# Nanobody substitutions against ABC-three component system middle component 8

The target is ABC-three component system middle component 8 from Eubacteriales, or possibly one domain of it: MIKPTKFLNLNTCILKISSEILSILIEEKSITFSDLQSKLLKDSNEDYEYNFLPSIDFLFLLGKIKYSPKTDILELIQ

The starting binder is a 113-residue nanobody (VHH): QVQLQESGGGLVQAGGSLRLSCAASGNISAIDNVGWYRQAPGKEREFVAAIFIGDITYYADSVKGRFTISRDNAKNTVYLQMNSLKPEDTAVYYCASLRPEYWGQGTQVTVSS

This is the structural model for those sequences.
Amino acid sequence: MIKPTKFLNLNTCILKISSEILSILIEEKSITFSDLQSKLLKDSNEDYEYNFLPSIDFLFLLGKIKYSPKTDILELIQ
Amino acid sequence: QVQLQESGGGLVQAGGSLRLSCAASGNISAIDNVGWYRQAPGKEREFVAAIFIGDITYYADSVKGRFTISRDNAKNTVYLQMNSLKPEDTAVYYCASLRPEYWGQGTQVTVSS
């Protein structure tokens, strides 16, 4: 079980990926999860592959994104 | 090419306040996504606070309610307002641009009891 303080001691890669996701969503309004994953992991290194889902989890924890399973769409929460 | 310079550190008594600045030169988007980290002697570096594009902020539990991160785009600067300081807040504070990644040199904050 992950301690809350250890989970919240974010590495820089999670913050970098989170900033990229937010920039994309601000610009494009919404994007499918599949397209976002492809866009961020294209030509990326192992750190991005390892930290992509934790970065998504982080943004959900912040209450800043929502996911619609039927459409596969991620979008910002106002 | 981006350079980040922290300032505003110093010695302060417990309960006091300091405001740290992270001034960016070069790329004007360098402050769109900024994190503050700190490292106390003998400890690992830990996350303090972040401000993201769209003014989205996040704080470590240990500083939430006492610290406020903000951005002044006209001055290309991010601020960390630190209130109700405790001796446990003593550390070297680093700012980092997150996209692309650049680090400042750090500024010392010392909180005496």
């Amino acid at each position: 079980m992950i301690k809350p303080t250890k989970f919240l001691n974010l590495n820089t890669c999670i913050l970098k990926i989170s900033s990229e996701i937010l920039s994309i969503l601000i610009e494009e309004k919404s994007i499918t999860f599949s397209d976002l994953q492809s866009k961020l992991l294209k030509d990326s290194n192992e750190d991005y592959e390892y930290n992509f889902l934790p970065s998504i989890d982080f943004l959900f924890l912040l209450g800043k994104i929502k996911y619609s399973p039927k459409t596969d769409i991620l979008e910002l929460i106002q | 090419q981006v350079q980040l310079q922290e300032s505003g550190g110093g010695l302060v008594q417990a309960g006091g306040s300091l405001r740290l600045s992270c001034a960016a030169s070069g790329n004007i988007s360098a402050i769109d996504n900024v994190g503050w980290y700190r490292q106390a002697p003998g400890k690992e570096r830990e996350f303090v606070a972040a401000i993201f594009i769209g003014d989205i902020t996040y704080y470590a539990d240990s500083v939430k309610g006492r610290f406020t991160i903000s951005r002044d785009n006209a001055k290309n600067t991010v601020y960390l307002q630190m209130n109700s300081l405790k001796p446990e807040d003593t550390a070297v504070y680093y700012c980092a641009s997150l996209r692309p990644e650049y680090w400042g040199q750090g500024t010392q904050v010392t909180v005496s009891s």

Numbering runs sequentially along each chain and follows no antibody scheme. The target site is largely helical, with a hydrophobic surface formed by L15, L22, I26, F58 and L62, loop residue L10 and strand residue L76. Its polar residues include N9, T12, S18 and S19, and its charged ones are K16, E20 and K64.

All structures and binding outcomes here come from computation, not experiment. Each step modifies the baseline, the best design so far.

## Step 1: E101R

E101R is evaluated for its effect on binding, and the prediction is unfavorable. It reverses a charge in CDR3, but neither the start nor the variant has a reliable pose, so contacts cannot explain the result.

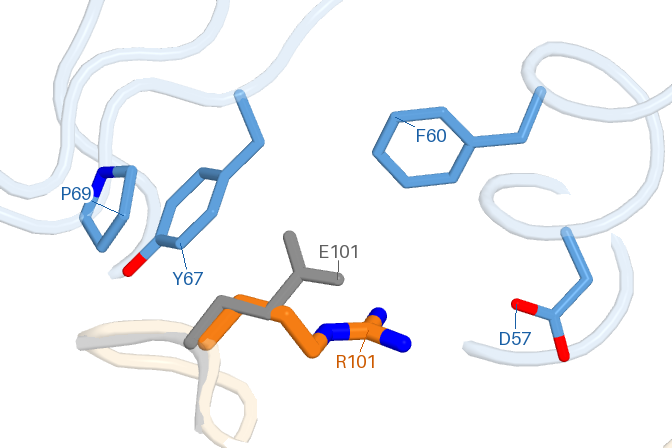
E101R near target D57, F60, Y67 and P69 (blue), with the old side chain gray, the new one orange and the old binder overlaid on the new pose. In every panel, a dashed line is a polar contact in that particular model; the discussion ignores those that don't recur across predictions.

## Step 2: F52A

The F52A variant is predicted to bind less strongly than the baseline. CDR2 loses an aromatic ring and perhaps useful hydrophobic surface, although placement on the target is uncertain before and after.

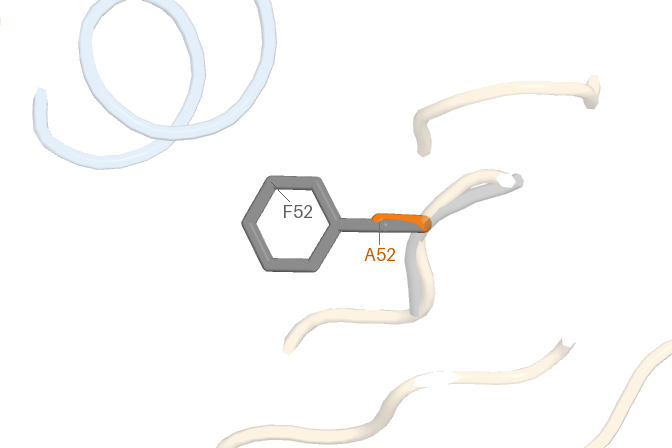
F52A, with the old binder overlaid on the new pose and no target residue near enough to draw.

## Step 3: F52A and I56L

With F52A and I56L, modelled engagement with the target likely fades. The ring removal now comes with a shifted side-chain branch in CDR2, and no dependable pose emerges.

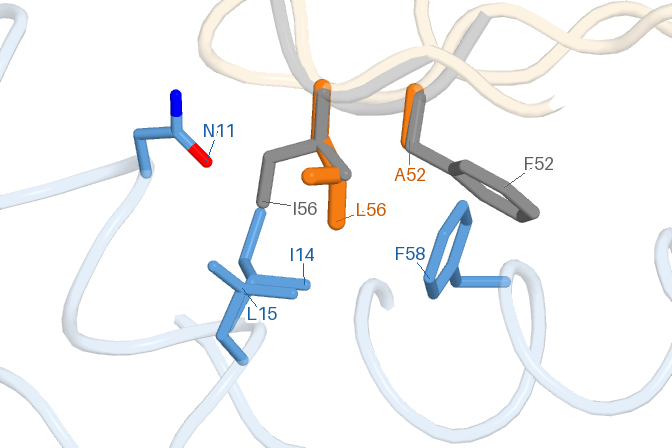
F52A and I56L near target N11, I14, L15 and F58, with the old binder overlaid on the new pose.

## Step 4: F52L and Y58H

Consider F52L with Y58H: the pair is predicted to hurt binding. Both CDR2 side chains become smaller, but their effects cannot be separated and the pose stays unresolved.

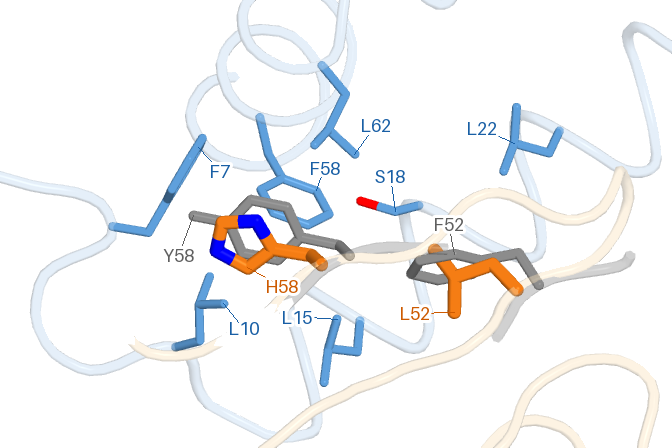
F52L and Y58H near target L10, L15, L22, F58 and L62.

## Step 5: I53T

The computed verdict on I53T is reduced binding. Threonine keeps the branched shape at this CDR2 position while being smaller and more polar. There are no trustworthy contacts to interpret.

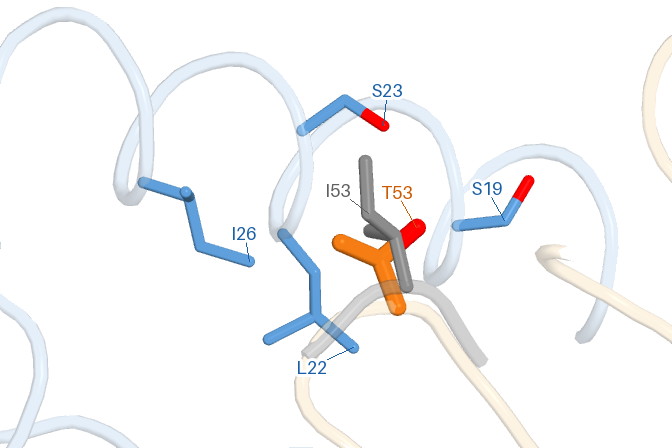
I53T near target S19, L22, S23 and I26.

## Step 6: I53Y and Y58F

Given I53Y and Y58F, the variant is expected to fall short of the baseline. CDR2 gains a bulky ring at one position and loses a hydroxyl at the other, and its placement remains doubtful.

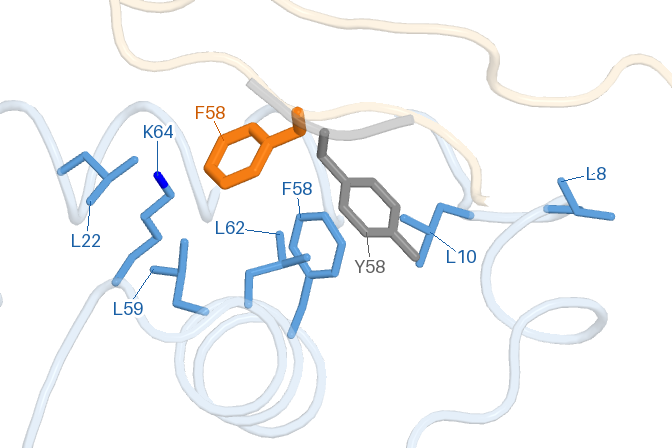
Y58F near target L10, F58, L62 and K64.

## Step 7: N33R and Y58D

N33R and Y58D are evaluated together, and the predicted effect is unfavorable. They add a positive charge to CDR1 and a negative one to CDR2, with no settled pose to show a partner for either.

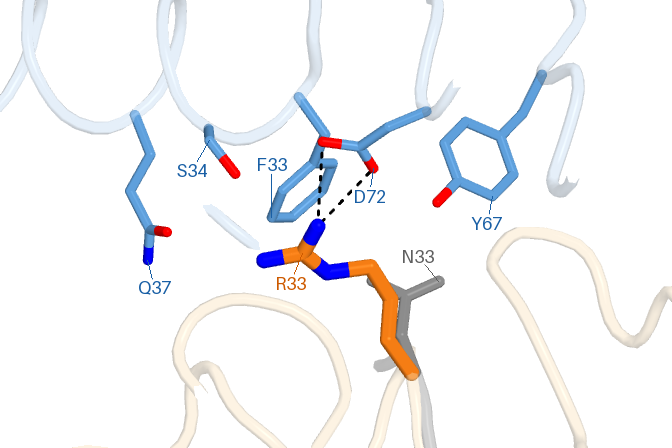
N33R near target F33, S34, Q37, Y67 and D72, with the old binder overlaid on the new pose.

## Step 8: I56L

Assessed alone, I56L gives weaker predicted binding than the baseline. Leucine and isoleucine are isomers, so shape may matter here, though neither design docks convincingly.

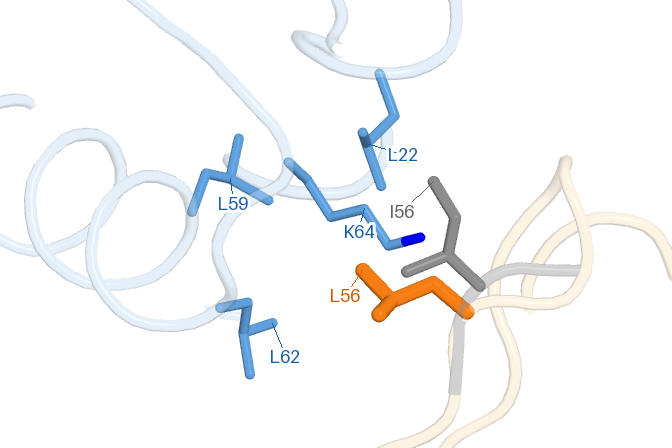
I56L near target L22, L59, L62 and K64.

## Step 9: I56Q

The I56Q variant's modelled engagement likely weakens. A polar amide replaces a hydrocarbon side chain, again without a credible pose. The starting design is still the baseline.

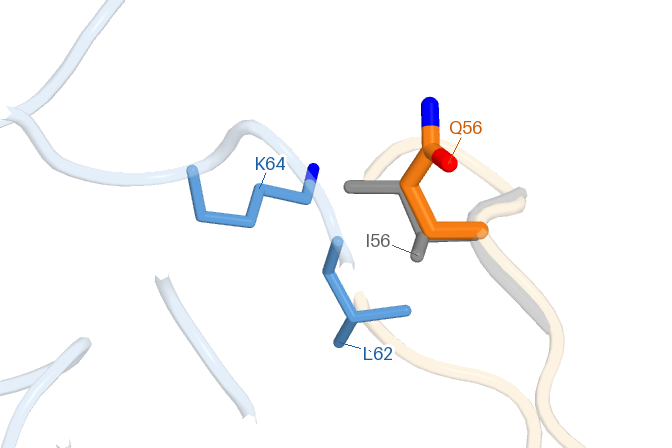
I56Q near target L62 and K64, with the old binder overlaid on the new pose.

## Step 10: I28S and Y58F

Take I28S with Y58F: the pair is predicted to help binding greatly. The binder now adopts a defined pose, in which its F58 rests against target L10, F58 and L62. S28, in CDR1, makes no consistent contact.

Losing the tyrosine hydroxyl plausibly suits that hydrophobic patch, but S28 could act indirectly through the loop. Neither substitution is tested alone, so the credit belongs to the pair. Both enter the baseline.

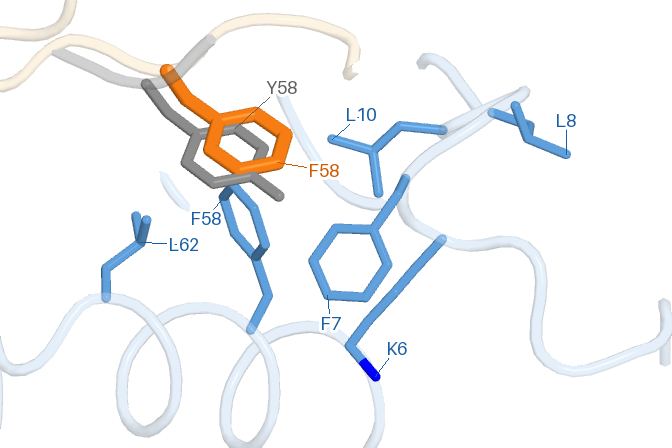
Y58F near target F7, L10, F58 and L62.

## Step 11: R99T

The computed verdict on R99T is essentially unchanged binding. R99 in CDR3 lies against target E20, whereas threonine only grazes target K16, S19 and E20. This suggests that the positive charge contributes little despite its acidic neighbor. The baseline keeps R99.

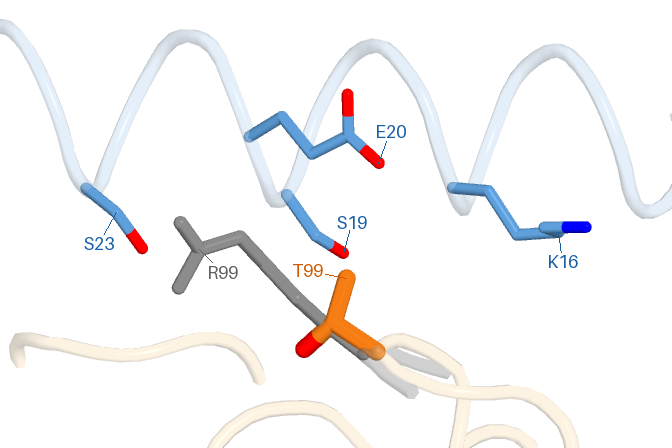
R99T near target K16, S19, E20 and S23.

## Step 12: F58Q

Given F58Q, the binder is expected to fall far short of the baseline. Its ring had covered target L10, F58 and L62, and with glutamine the pose becomes unreliable. Burying an amide among side chains that cannot hydrogen-bond to it is probably costly.

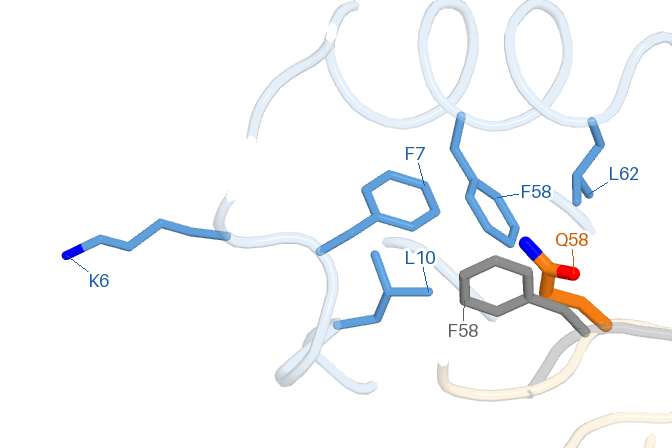
Binder F58Q near target F7, L10, F58 and L62.

## Step 13: I56L

I56L is evaluated on the current baseline, and the prediction is strongly unfavorable. I56 sits against target L22 and K64, while the leucine variant has no clear placement. Since hydrophobicity hardly changes, the fit may depend on isoleucine branching close to the backbone.

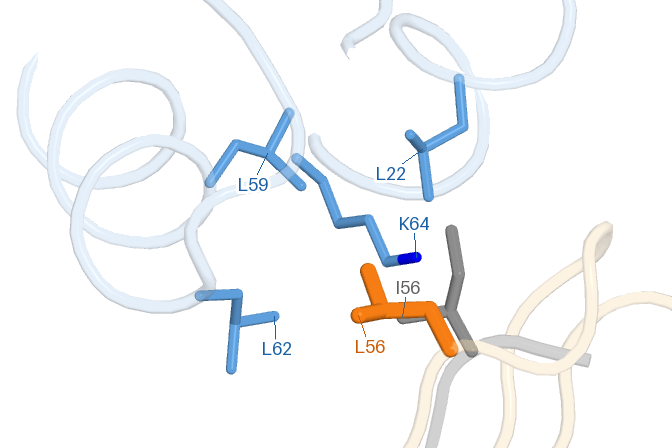
I56L near target L22, L59, L62 and K64.

## Step 14: F52T

The F52T variant is predicted to bind much less strongly than the baseline. Binder F52 spans target L15, S19, L22 and F58, and the pose loses definition without it. A small, polar threonine presumably cannot cover the same stretch of helical surface.

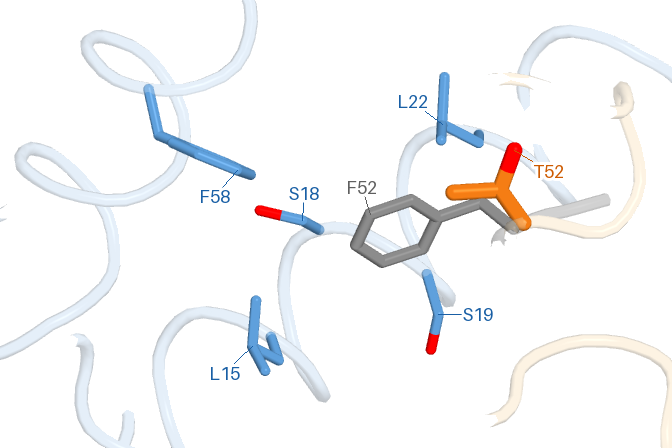
F52T near target L15, S18, S19, L22 and F58, with the variant overlaid on the earlier pose.

## Step 15: R99L

The R99L variant's modelled engagement likely intensifies. Leucine retains arginine's contact with target E20 and adds S19, while binder framework residue Y37 gains a contact with target L15. Because threonine gives no gain, the benefit seems to need a nonpolar side chain long enough to lie along the helix. R99L joins the baseline.

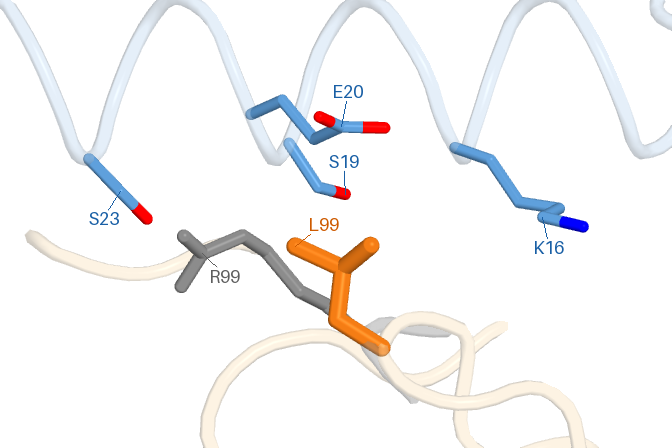
R99L near target K16, S19, E20 and S23.

## Step 16: I56F

Consider I56F: it is predicted to hurt binding. Phenylalanine meets target L22 and K64 just as isoleucine does, so the contacts alone do not explain the loss. A flat, larger ring may fit less well, and I56 stays.

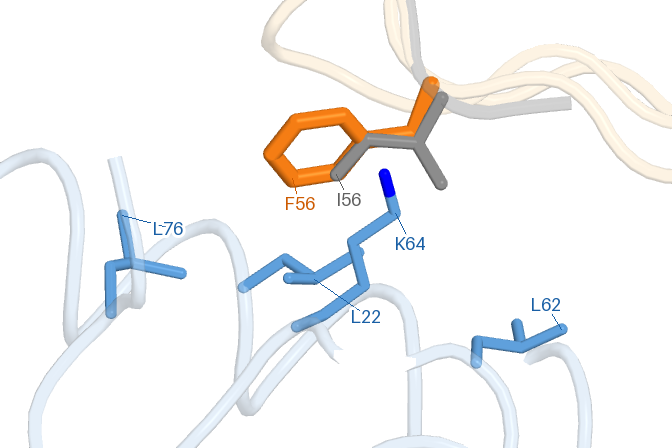
I56F near target L22, L62, K64 and L76.

## Step 17: N33T

The computed verdict on N33T is sharply reduced binding. Both residues at this CDR1 position touch target S19 and hydrogen-bond to it. Elsewhere, binder L98 gains contact with target T12, while binder I53 loses target L22. The branched threonine may shift how the loops sit, though these changes do not clearly account for so large a drop.

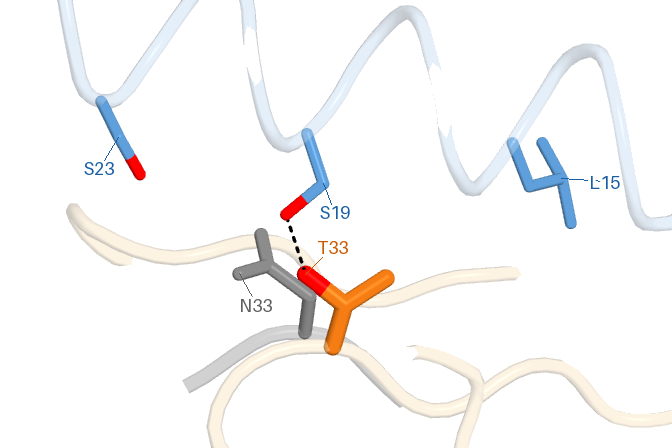
N33T near target L15, S19 and S23.

## Step 18: F52A and L98N

Given F52A and L98N, binding is expected to fall far below the baseline's. F52 had covered target L15, S19, L22 and F58, and CDR3's L98 had leaned on target L15 and K16. The variant cannot be placed reliably. Both substitutions strip hydrophobic surface from around target L15, a plausible cause, but their shares are unknown.

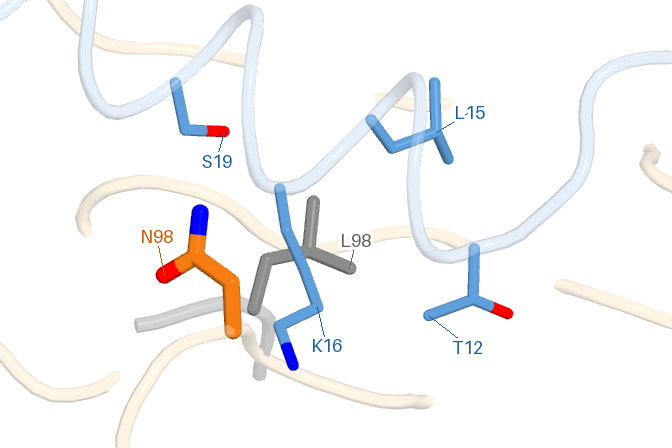
L98N near target T12, L15, K16 and S19, with the variant overlaid on the earlier pose.

## Step 19: F58A

Binder F58A is evaluated, and the prediction is favorable. Alanine gives up the ring's contact with target L10 but still touches target F58 and L62. Binder Y37 gains a hydrogen bond to the backbone of target L10, and binder F52 now reaches target S18.

The smaller side chain may let the binder settle closer. Set beside glutamine's result, this suggests that nonpolar character matters more here than bulk. F58A is carried forward.

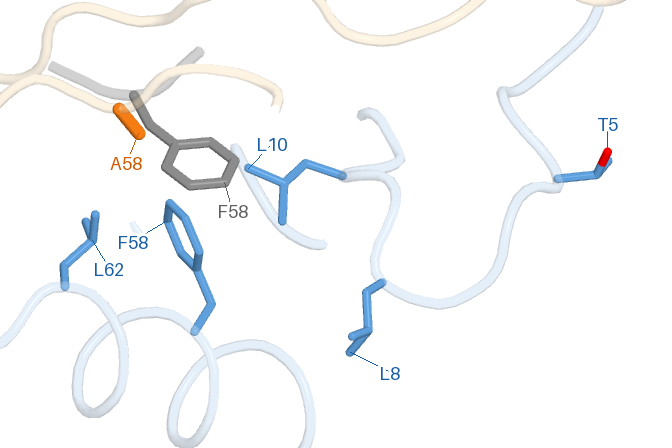
Binder F58A near target L8, L10, F58 and L62.

## The design with I28S, Y58A and R99L

The best design overall is: QVQLQESGGGLVQAGGSLRLSCAASGNSSAIDNVGWYRQAPGKEREFVAAIFIGDITAYADSVKGRFTISRDNAKNTVYLQMNSLKPEDTAVYYCASLLPEYWGQGTQVTVSS

It is predicted to bind far better than the start, and its modelled interface carries moderate confidence.

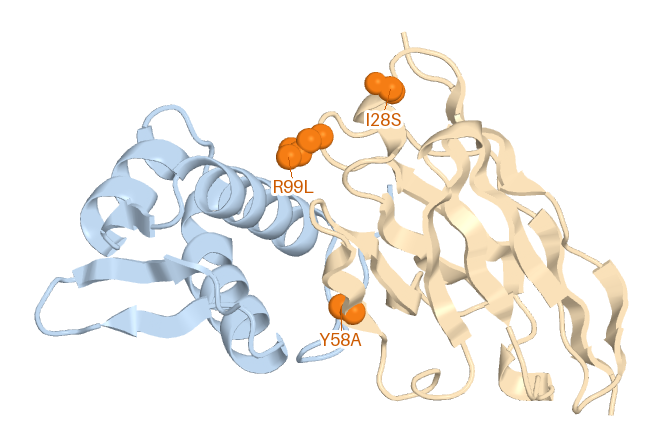
The whole final complex, with the target pale blue, the binder pale orange and the I28S, Y58A and R99L side chains as orange spheres.

## What this target wants from a binder

The predictions favor a hydrophobic CDR2 of specific shape. Aromatic F52 covers target L15, S18, S19, L22 and F58. I53 meets target L22 and I26, and I56 meets target L22 and K64. At binder position 58, a small nonpolar residue does best against target F58 and L62.

Around this core, the models favor N33 against target S19 and leucines in CDR3, with L98 on target L15 and K16 and L99 on target S19 and E20. Acidic E101 forms a salt bridge with target K16.

Framework aromatics also take part, though none is varied. Y37 hydrogen-bonds to the target backbone at L10 and T12, and W103 rests on target T12. F47 lies on target L10 and L15, with a backbone hydrogen bond to target N9.

On the binder, the predictions argue against shrinking F52, replacing I56 even with leucine, placing threonine at 33 or 53, putting glutamine at 58, and reversing the charge at 101.